A binder for this site on the UPF0235 protein ENS08_13500, from Chloroflexota, has to cover a chemically mixed surface. Strands, loops and a helix present nonpolar side chains alongside acidic ones and backbone groups, and any polar group that loses its water needs a new partner.

Target sequence: MAKKEHRFVGGEGGAALAVRITPRARANEIVEVMDNGVVRIRLTASEKGDLNRALIEFLADVLGAPVDRLDIVAGETGREKLVSILDVDAAVVQQRLLNRMSG

Starting nanobody (VHH): EVQLVESGGGLVQAGGSLRLFCAASGFTVSDYLMAWLRQAPGKRREWVALIFTNGSTSYADSVKDRFTISRDNAKNTVSLQMNSLKPEDTAIYFCARLGNFEISLWGQGTQVTVSS

Predicted complex (target, then binder):
């Protein structure tokens, strides 16, 4: 069976989202978008379990995108990760993240 | 003017080593997430290594323990040490700066060819 390759879409009709995760939080939240574009995220999931799935599901919900458009392309075993998002403009990502943060 | 220029590519036998360099001008590399990507003929561009602003690193599974990304803030460069090279590492390697939820800058790439 052929090895699955992660798609990285830099500049080809998608977005790349650098995230820093705090696991075992009380709720899933977008905490802030830092000046360099890193997004601080709290997740209820633990590092040992389904942290990656929880991240993808949360981001898919925030962005209004199907989960199969999102892929973790770096940092699969750590709290700092790079997520590829197909078929979305970076400006839409920014708007959705900021809207989820503000009241 | 902002620019990334890659160098250090070449032809090497399987099992050999190469070190790639990425020189940045017009911005400070330590302020951004910096990455190496690669594209083999007929394949999609894929992630290789990332260095975060705090200095932590991440690697694709296919290169973990063989490749090391590093940053030299005094020279404003990012490098990729590639050890134990395999024919499947043959690709054009690109340095990239990430920002604003996308790759905001690329170099032109440097060819790495690993012969069996």
């Amino acid at each position: 069976m052929a090895k699955k390759e992660h798609r990285f879409v830099g500049g080809e009709g998608g977005a790349a989202l650098a995230v820093r995760i705090t696991p075992r939080a009380r709720a899933n939240e977008i905490v802030e978008v830092m000046d360099n574009g890193v997004v601080r995220i709290r997740l209820t999931a633990s590092e040992k379990g389904d942290l990656n799935r929880a991240l993808i599901e949360f981001l898919a919900d925030v962005l209004g995108a199907p989960v199969d458009r999102l892929d973790i392309v770096a940092g699969e075993t750590g709290r700092e990760k790079l997520v590829s998002i197909l078929d979305v403009d970076a400006a839409v990502v920014q708007q959705r993240l900021l809207n989820r943060m503000s009241g | 003017e902002v620019q990334l220029v890659e160098s250090g590519g070449g032809l090497v036998q399987a099992g050999g080593s190469l070190r790639l360099f990425c020189a940045a001008s017009g911005f400070t590399v330590s302020d951004y997430l910096m990455a190496w990507l690669r594209q083999a003929p007929g394949k999609r561009r894929e992630w290789v290594a990332l260095i975060f602003t705090n200095g932590s690193t991440s690697y694709a599974d296919s290169v973990k323990d063989r490749f090391t990304i590093s940053r030299d803030n005094a020279k404003n460069t990012v490098s990729l040490q590639m050890n134990s090279l395999k024919p499947e590492d043959t690709a054009i390697y690109f340095c990239a700066r990430l920002g604003n939820f996308e790759i905001s800058l690329w170099g032109q790439g440097t060819q790495v060819t690993v012969s069996s």

Residues are numbered sequentially along each chain, not by an antibody scheme. Every structure and binding outcome here is computed, not measured. Each mutant is made from, and compared with, the parent sequence, meaning the best design so far.

Problem: Assume p.Ile103Val is introduced in CDR3. Is binding to the target predicted to drop?

Solution: No, it is predicted to rise, and the swap is kept. Ile103 rests against target Phe8, whereas the shorter valine only grazes target His6 and Arg7. The binder shifts: its Leu37 and Trp47 leave Phe8, its Leu33 and Thr53 meet target Asn36, and its Ser58 hydrogen-bonds to the backbone of target Glu80. The gain may come from this repositioning.

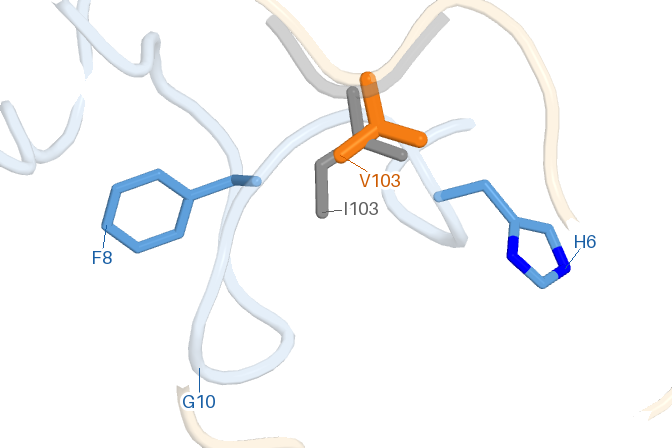
The p.Ile103Val swap, with the old side chain in gray, the new one in orange, and target His6, Phe8 and Gly10 in blue. The close-ups each come from a single predicted structure, whose polar contacts are dashed; the text follows the consensus of the predictions, so the two can differ.

Problem: Explain what p.Phe52Trp, in CDR2, does to binding.

Solution: It enhances predicted binding and joins the parent sequence. Phenylalanine contacts target Val38 and Glu80; tryptophan keeps both and adds Ala18, Val19 and Lys81. Binder Trp47 also regains target Phe8. The larger ring probably covers these strands more fully.

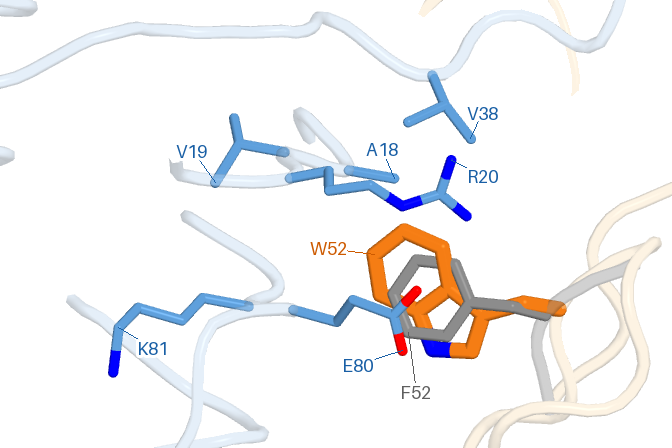
The p.Phe52Trp swap beside target Ala18, Val19, Val38, Glu80 and Lys81.

Problem: If the CDR3 mutant p.Phe101Ala is made, does it lose grip on the target?

Solution: Yes, its predicted grip loosens greatly, so Phe101 stays. Phenylalanine pairs backbones with target Ala16 and nestles among target Leu17, Val33, Val39, Val93, Gln94 and Leu97. With alanine, the binder cannot be placed reliably. A methyl group presumably leaves this largely nonpolar pocket unfilled.

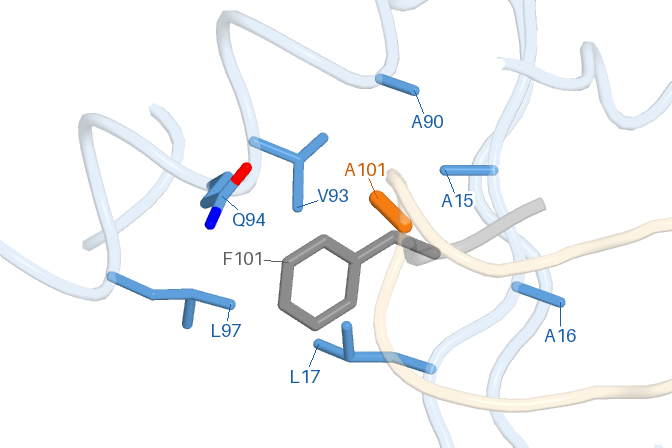
The p.Phe101Ala swap with target Ala16, Leu17, Val93, Gln94 and Leu97.

Problem: Were the binder to carry p.Asn54Gln in CDR2, how would it fare relative to the parent sequence?

Solution: It is predicted to fare better, and Gln54 is carried forward. Glutamine offers the same amide on a longer arm, but both residues merely brush target Arg20 and Glu80. The contacts do not explain the gain.

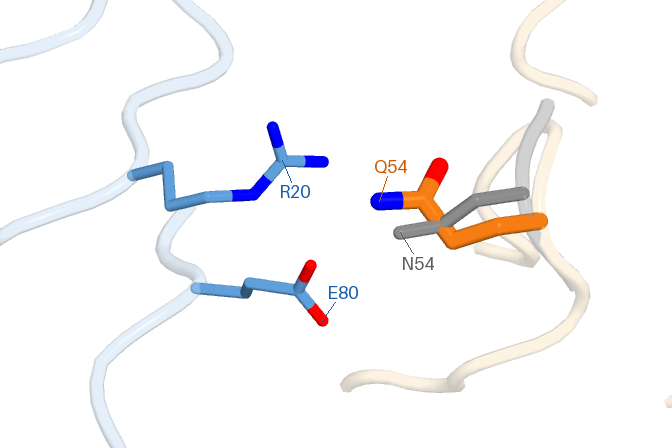
The p.Asn54Gln swap near target Arg20 and Glu80.

Problem: Assume p.Leu50Ile + p.Tyr59Phe is introduced in CDR2. Is binding predicted to drop?

Solution: No, it is predicted to rise, and both swaps are kept. Binder position 50 still lies against target Leu82, and position 59 keeps its backbone hydrogen bond with target Gly75. One swap moves a methyl branch and the other removes a hydroxyl, but this mutant cannot show which helps.

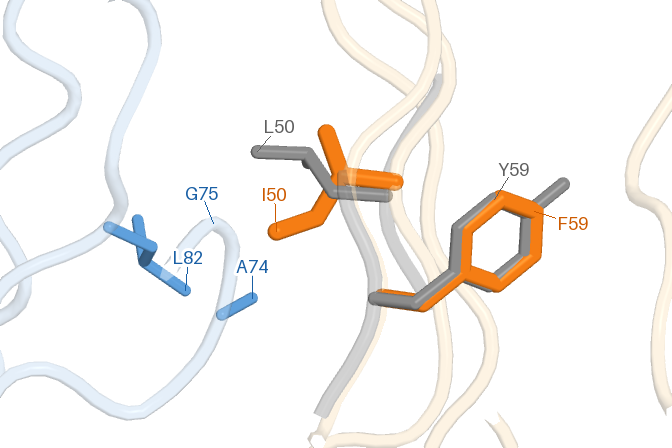
The p.Leu50Ile + p.Tyr59Phe swaps with target Ala74, Gly75 and Leu82.

Problem: Explain what p.Leu33Val + p.Glu102Arg, in CDR1 and CDR3, does to binding.

Solution: It severely impairs predicted binding, and neither swap is kept. Val33 scarcely reaches target Val38, on which leucine rests. Arg102 trades glutamate's contact with target Ala90 for a backbone hydrogen bond with target Ala16. Binder Ile50 and Leu98 gain target Ala74 and Leu82, respectively, but binder Trp52 loses target Val19 and Val38, and binder Thr53 loses its hydrogen bond to target Asn36. Either swap could be responsible.

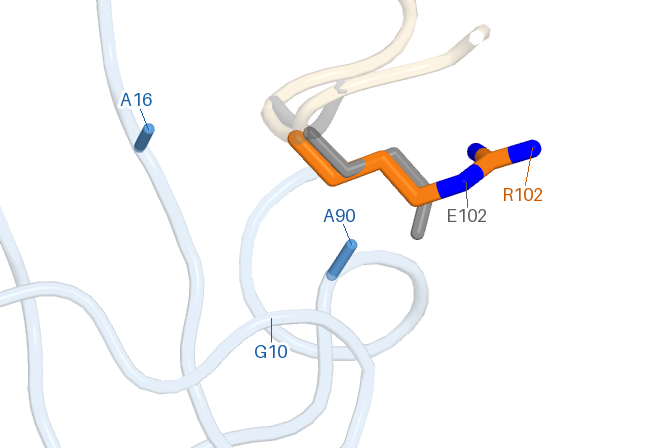
The p.Glu102Arg swap with target Gly10, Ala16 and Ala90.

Problem: If the CDR2 mutant p.Ile50Leu + p.Trp52Phe is made, does it lose grip?

Solution: Yes, its modelled grip loosens sharply, and the parent sequence stands. Position 50 moves from target Leu82 to Ala74. The smaller ring at 52 gives up target Ala18, Val19 and Val38 for Ala74 and Leu82. Binder Ser58 and Phe59 lose their hydrogen bonds to the target backbone, and binder Trp47 leaves target Ala16. Together, the reversions appear to unseat CDR2.

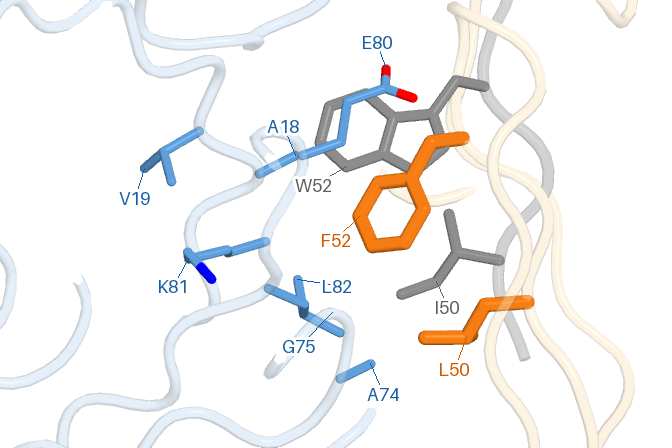
The p.Ile50Leu + p.Trp52Phe swaps with target Ala18, Val19, Ala74, Glu80 and Leu82.

Problem: Were the binder to carry p.Phe101Leu, how would it compare with the parent sequence?

Solution: It is predicted to fare far worse and is discarded. Leucine retains the backbone bond with target Ala16 and touches Leu17, Val93 and Gln94, but misses Val33, Val39, Ala90 and Leu97. Being nonpolar seems insufficient without the ring's reach.

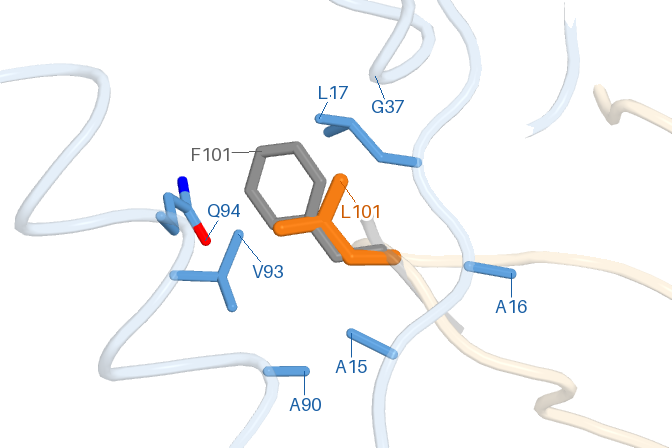
The p.Phe101Leu swap with target Ala16, Leu17, Ala90, Val93 and Gln94.

Problem: Assume p.Leu33Val is introduced alone. Is binding predicted to drop?

Solution: Yes, it is predicted to drop steeply, so Leu33 remains. Contact with target Val38 again dwindles, probably because valine is one carbon shorter. This swap is therefore damaging even without p.Glu102Arg, whose own effect remains unknown.

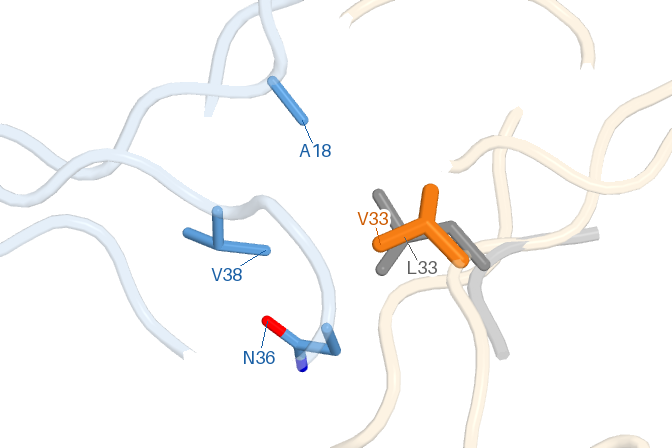
The p.Leu33Val swap near target Ala18, Asn36 and Val38.

Problem: Explain what p.Ser56Asp, in CDR2, does to binding.

Solution: It greatly impairs predicted binding and is dropped. Serine's hydroxyl hydrogen-bonds to target Glu80. Aspartate still touches that glutamate, but replaces the bond with a close pair of negative charges, whose repulsion likely contributes to the loss.

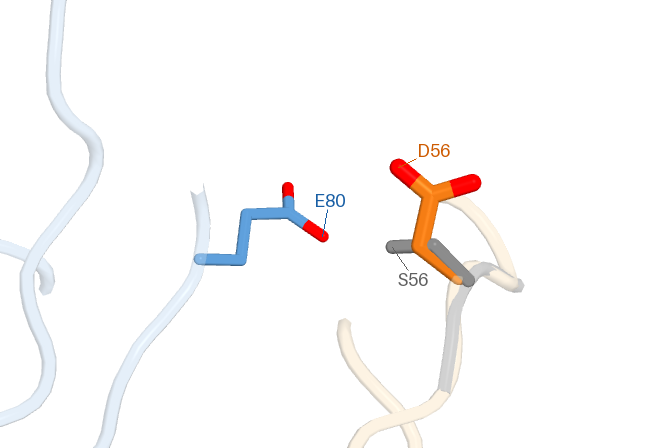
The p.Ser56Asp swap beside target Glu80.

Problem: If the CDR3 mutant p.Asn100Asp is made, does it lose grip?

Solution: Yes, its grip is predicted to loosen, so Asn100 stays. Asparagine hydrogen-bonds to the backbone of target Gly37, whereas aspartate only skims target Ala90. Neighbouring binder Phe101 also loses target Val39. Aspartate has a similar shape but no side-chain donor, which plausibly costs the loop an anchor.

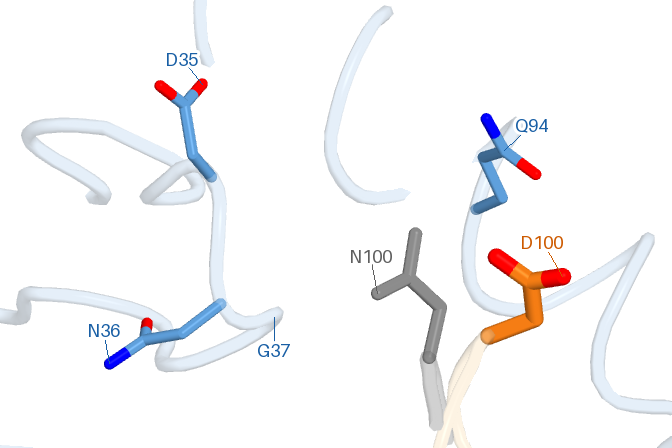
The p.Asn100Asp swap with target Asp35, Asn36, Gly37 and Gln94.

Problem: Were the binder to carry p.Ile50Leu + p.Asn100Asp, how would it fare relative to the parent sequence?

Solution: It is predicted to fare far worse, and neither swap is retained. The bond to target Gly37 and the contact of binder Phe101 with target Val39 vanish again, while Leu50 touches target Leu82 as isoleucine does. The loss exceeds that of p.Asn100Asp alone, suggesting that isoleucine suits position 50 better, though the contacts do not show why.

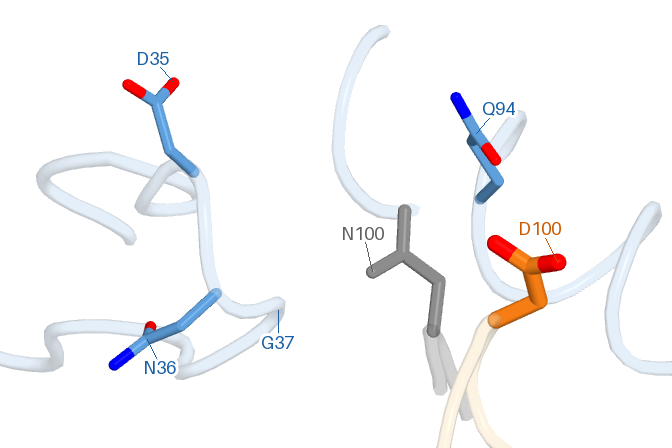
The p.Asn100Asp swap of the double mutant, with target Asp35, Asn36, Gly37 and Gln94.

Problem: Assume p.Phe101Trp is introduced. Is binding predicted to drop?

Solution: Yes, a large drop is predicted, and the swap is rejected. Phenylalanine sits between the target's strands and helix, but the tryptophan mutant yields no trustworthy arrangement of the complex. The double ring that helps at binder position 52 may be too bulky for this pocket.

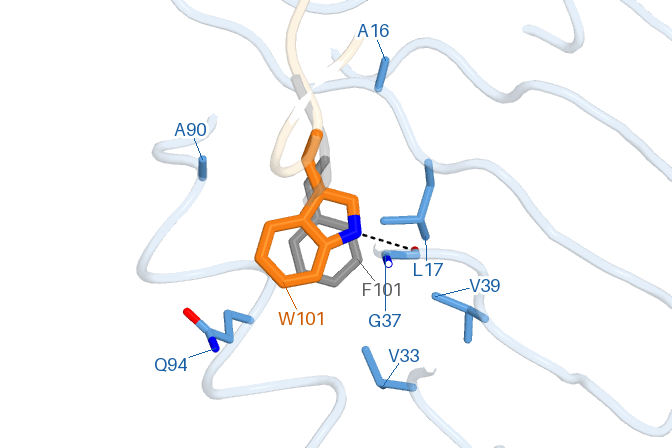
The p.Phe101Trp swap with target Leu17, Val33, Val39, Ala90 and Gln94.

Problem: Explain what p.Leu33Ile does to binding.

Solution: It strongly impairs predicted binding and is set aside. Leucine's packing against target Val38 gives way to glancing contacts with target Ala18, Asn36 and Val38. These side chains are isomers, so shape seems to matter: isoleucine, like valine, branches next to the backbone.

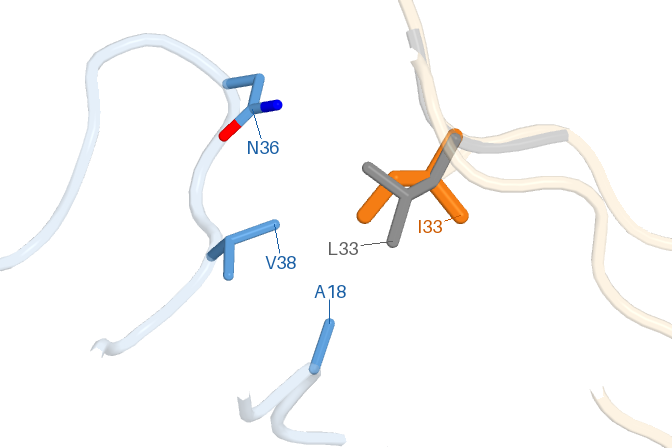
The p.Leu33Ile swap near target Ala18, Asn36 and Val38.

Problem: If the p.Asn100Thr mutant is made, does it lose grip?

Solution: Yes, its predicted grip loosens greatly, and the parent sequence is unchanged. Threonine only brushes target Gly37 and Ala90, its hydroxyl perhaps held too close to the loop to reproduce asparagine's bond with Gly37. A new hydrogen bond from binder Gln54 to target Glu80 does not compensate.

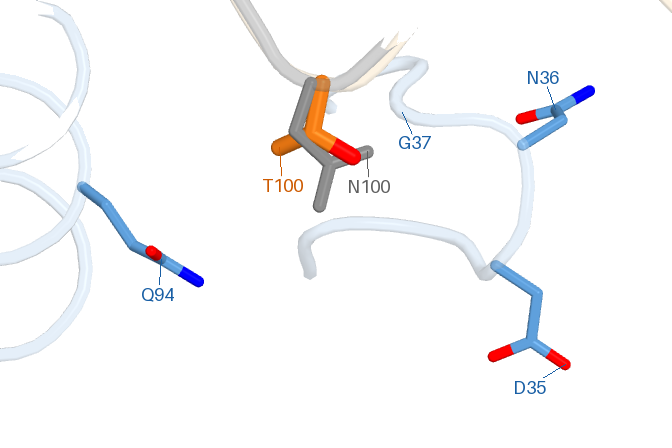
The p.Asn100Thr swap with target Asp35, Asn36, Gly37 and Gln94.

Problem: Were the binder to carry p.Leu33Glu, how would it compare with the parent sequence?

Solution: It is predicted to fare worse and is not kept. Glutamate preserves contact with target Val38 and hydrogen-bonds to target Asn36, while binder Gln54 bonds to target Glu80. Reaching Val38 may make it less harmful than valine or isoleucine, but partly burying a charge probably costs more than the new bonds repay.

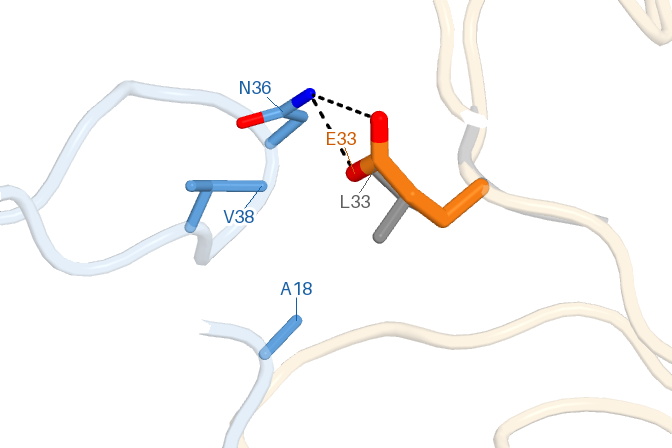
The p.Leu33Glu swap near target Ala18, Asn36 and Val38.

The best design overall carries p.Leu50Ile + p.Phe52Trp + p.Asn54Gln + p.Tyr59Phe + p.Ile103Val. It is predicted to bind far better than the starting nanobody, and its interface is modelled with confidence.

Final sequence: EVQLVESGGGLVQAGGSLRLFCAASGFTVSDYLMAWLRQAPGKRREWVAIIWTQGSTSFADSVKDRFTISRDNAKNTVSLQMNSLKPEDTAIYFCARLGNFEVSLWGQGTQVTVSS

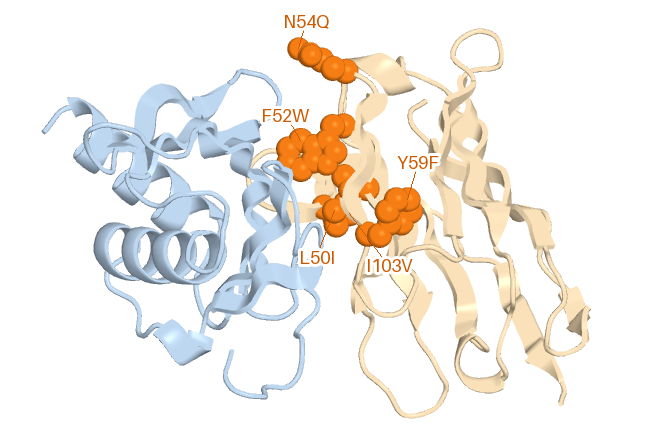
The whole final complex, with the target in pale blue, the binder in pale orange, and side chains that differ from the start as orange spheres.

For this target, the predictions favor a binder built around two aromatic residues: Phe101 in the pocket lined by target Leu17, Val33, Val39, Val93 and Leu97, and Trp52 across target Ala18, Val19, Val38, Glu80 and Lys81. Around them, they favor leucine at 33 against target Val38 and probably isoleucine at 50 against target Leu82. Among polar positions, they favor neutral hydrogen-bond donors, with Ser56 facing target Glu80 and Asn100 reaching the backbone of target Gly37. Binder Ser58, Phe59 and Phe101 supply further bonds to the target backbone. Val103 and Gln54 are also preferred, although they make little direct contact.

The predictions argue against shrinking or enlarging the binder's side chain at 101, placing valine, isoleucine or glutamate at 33, putting a negative charge at 56, or giving up the amide at 100.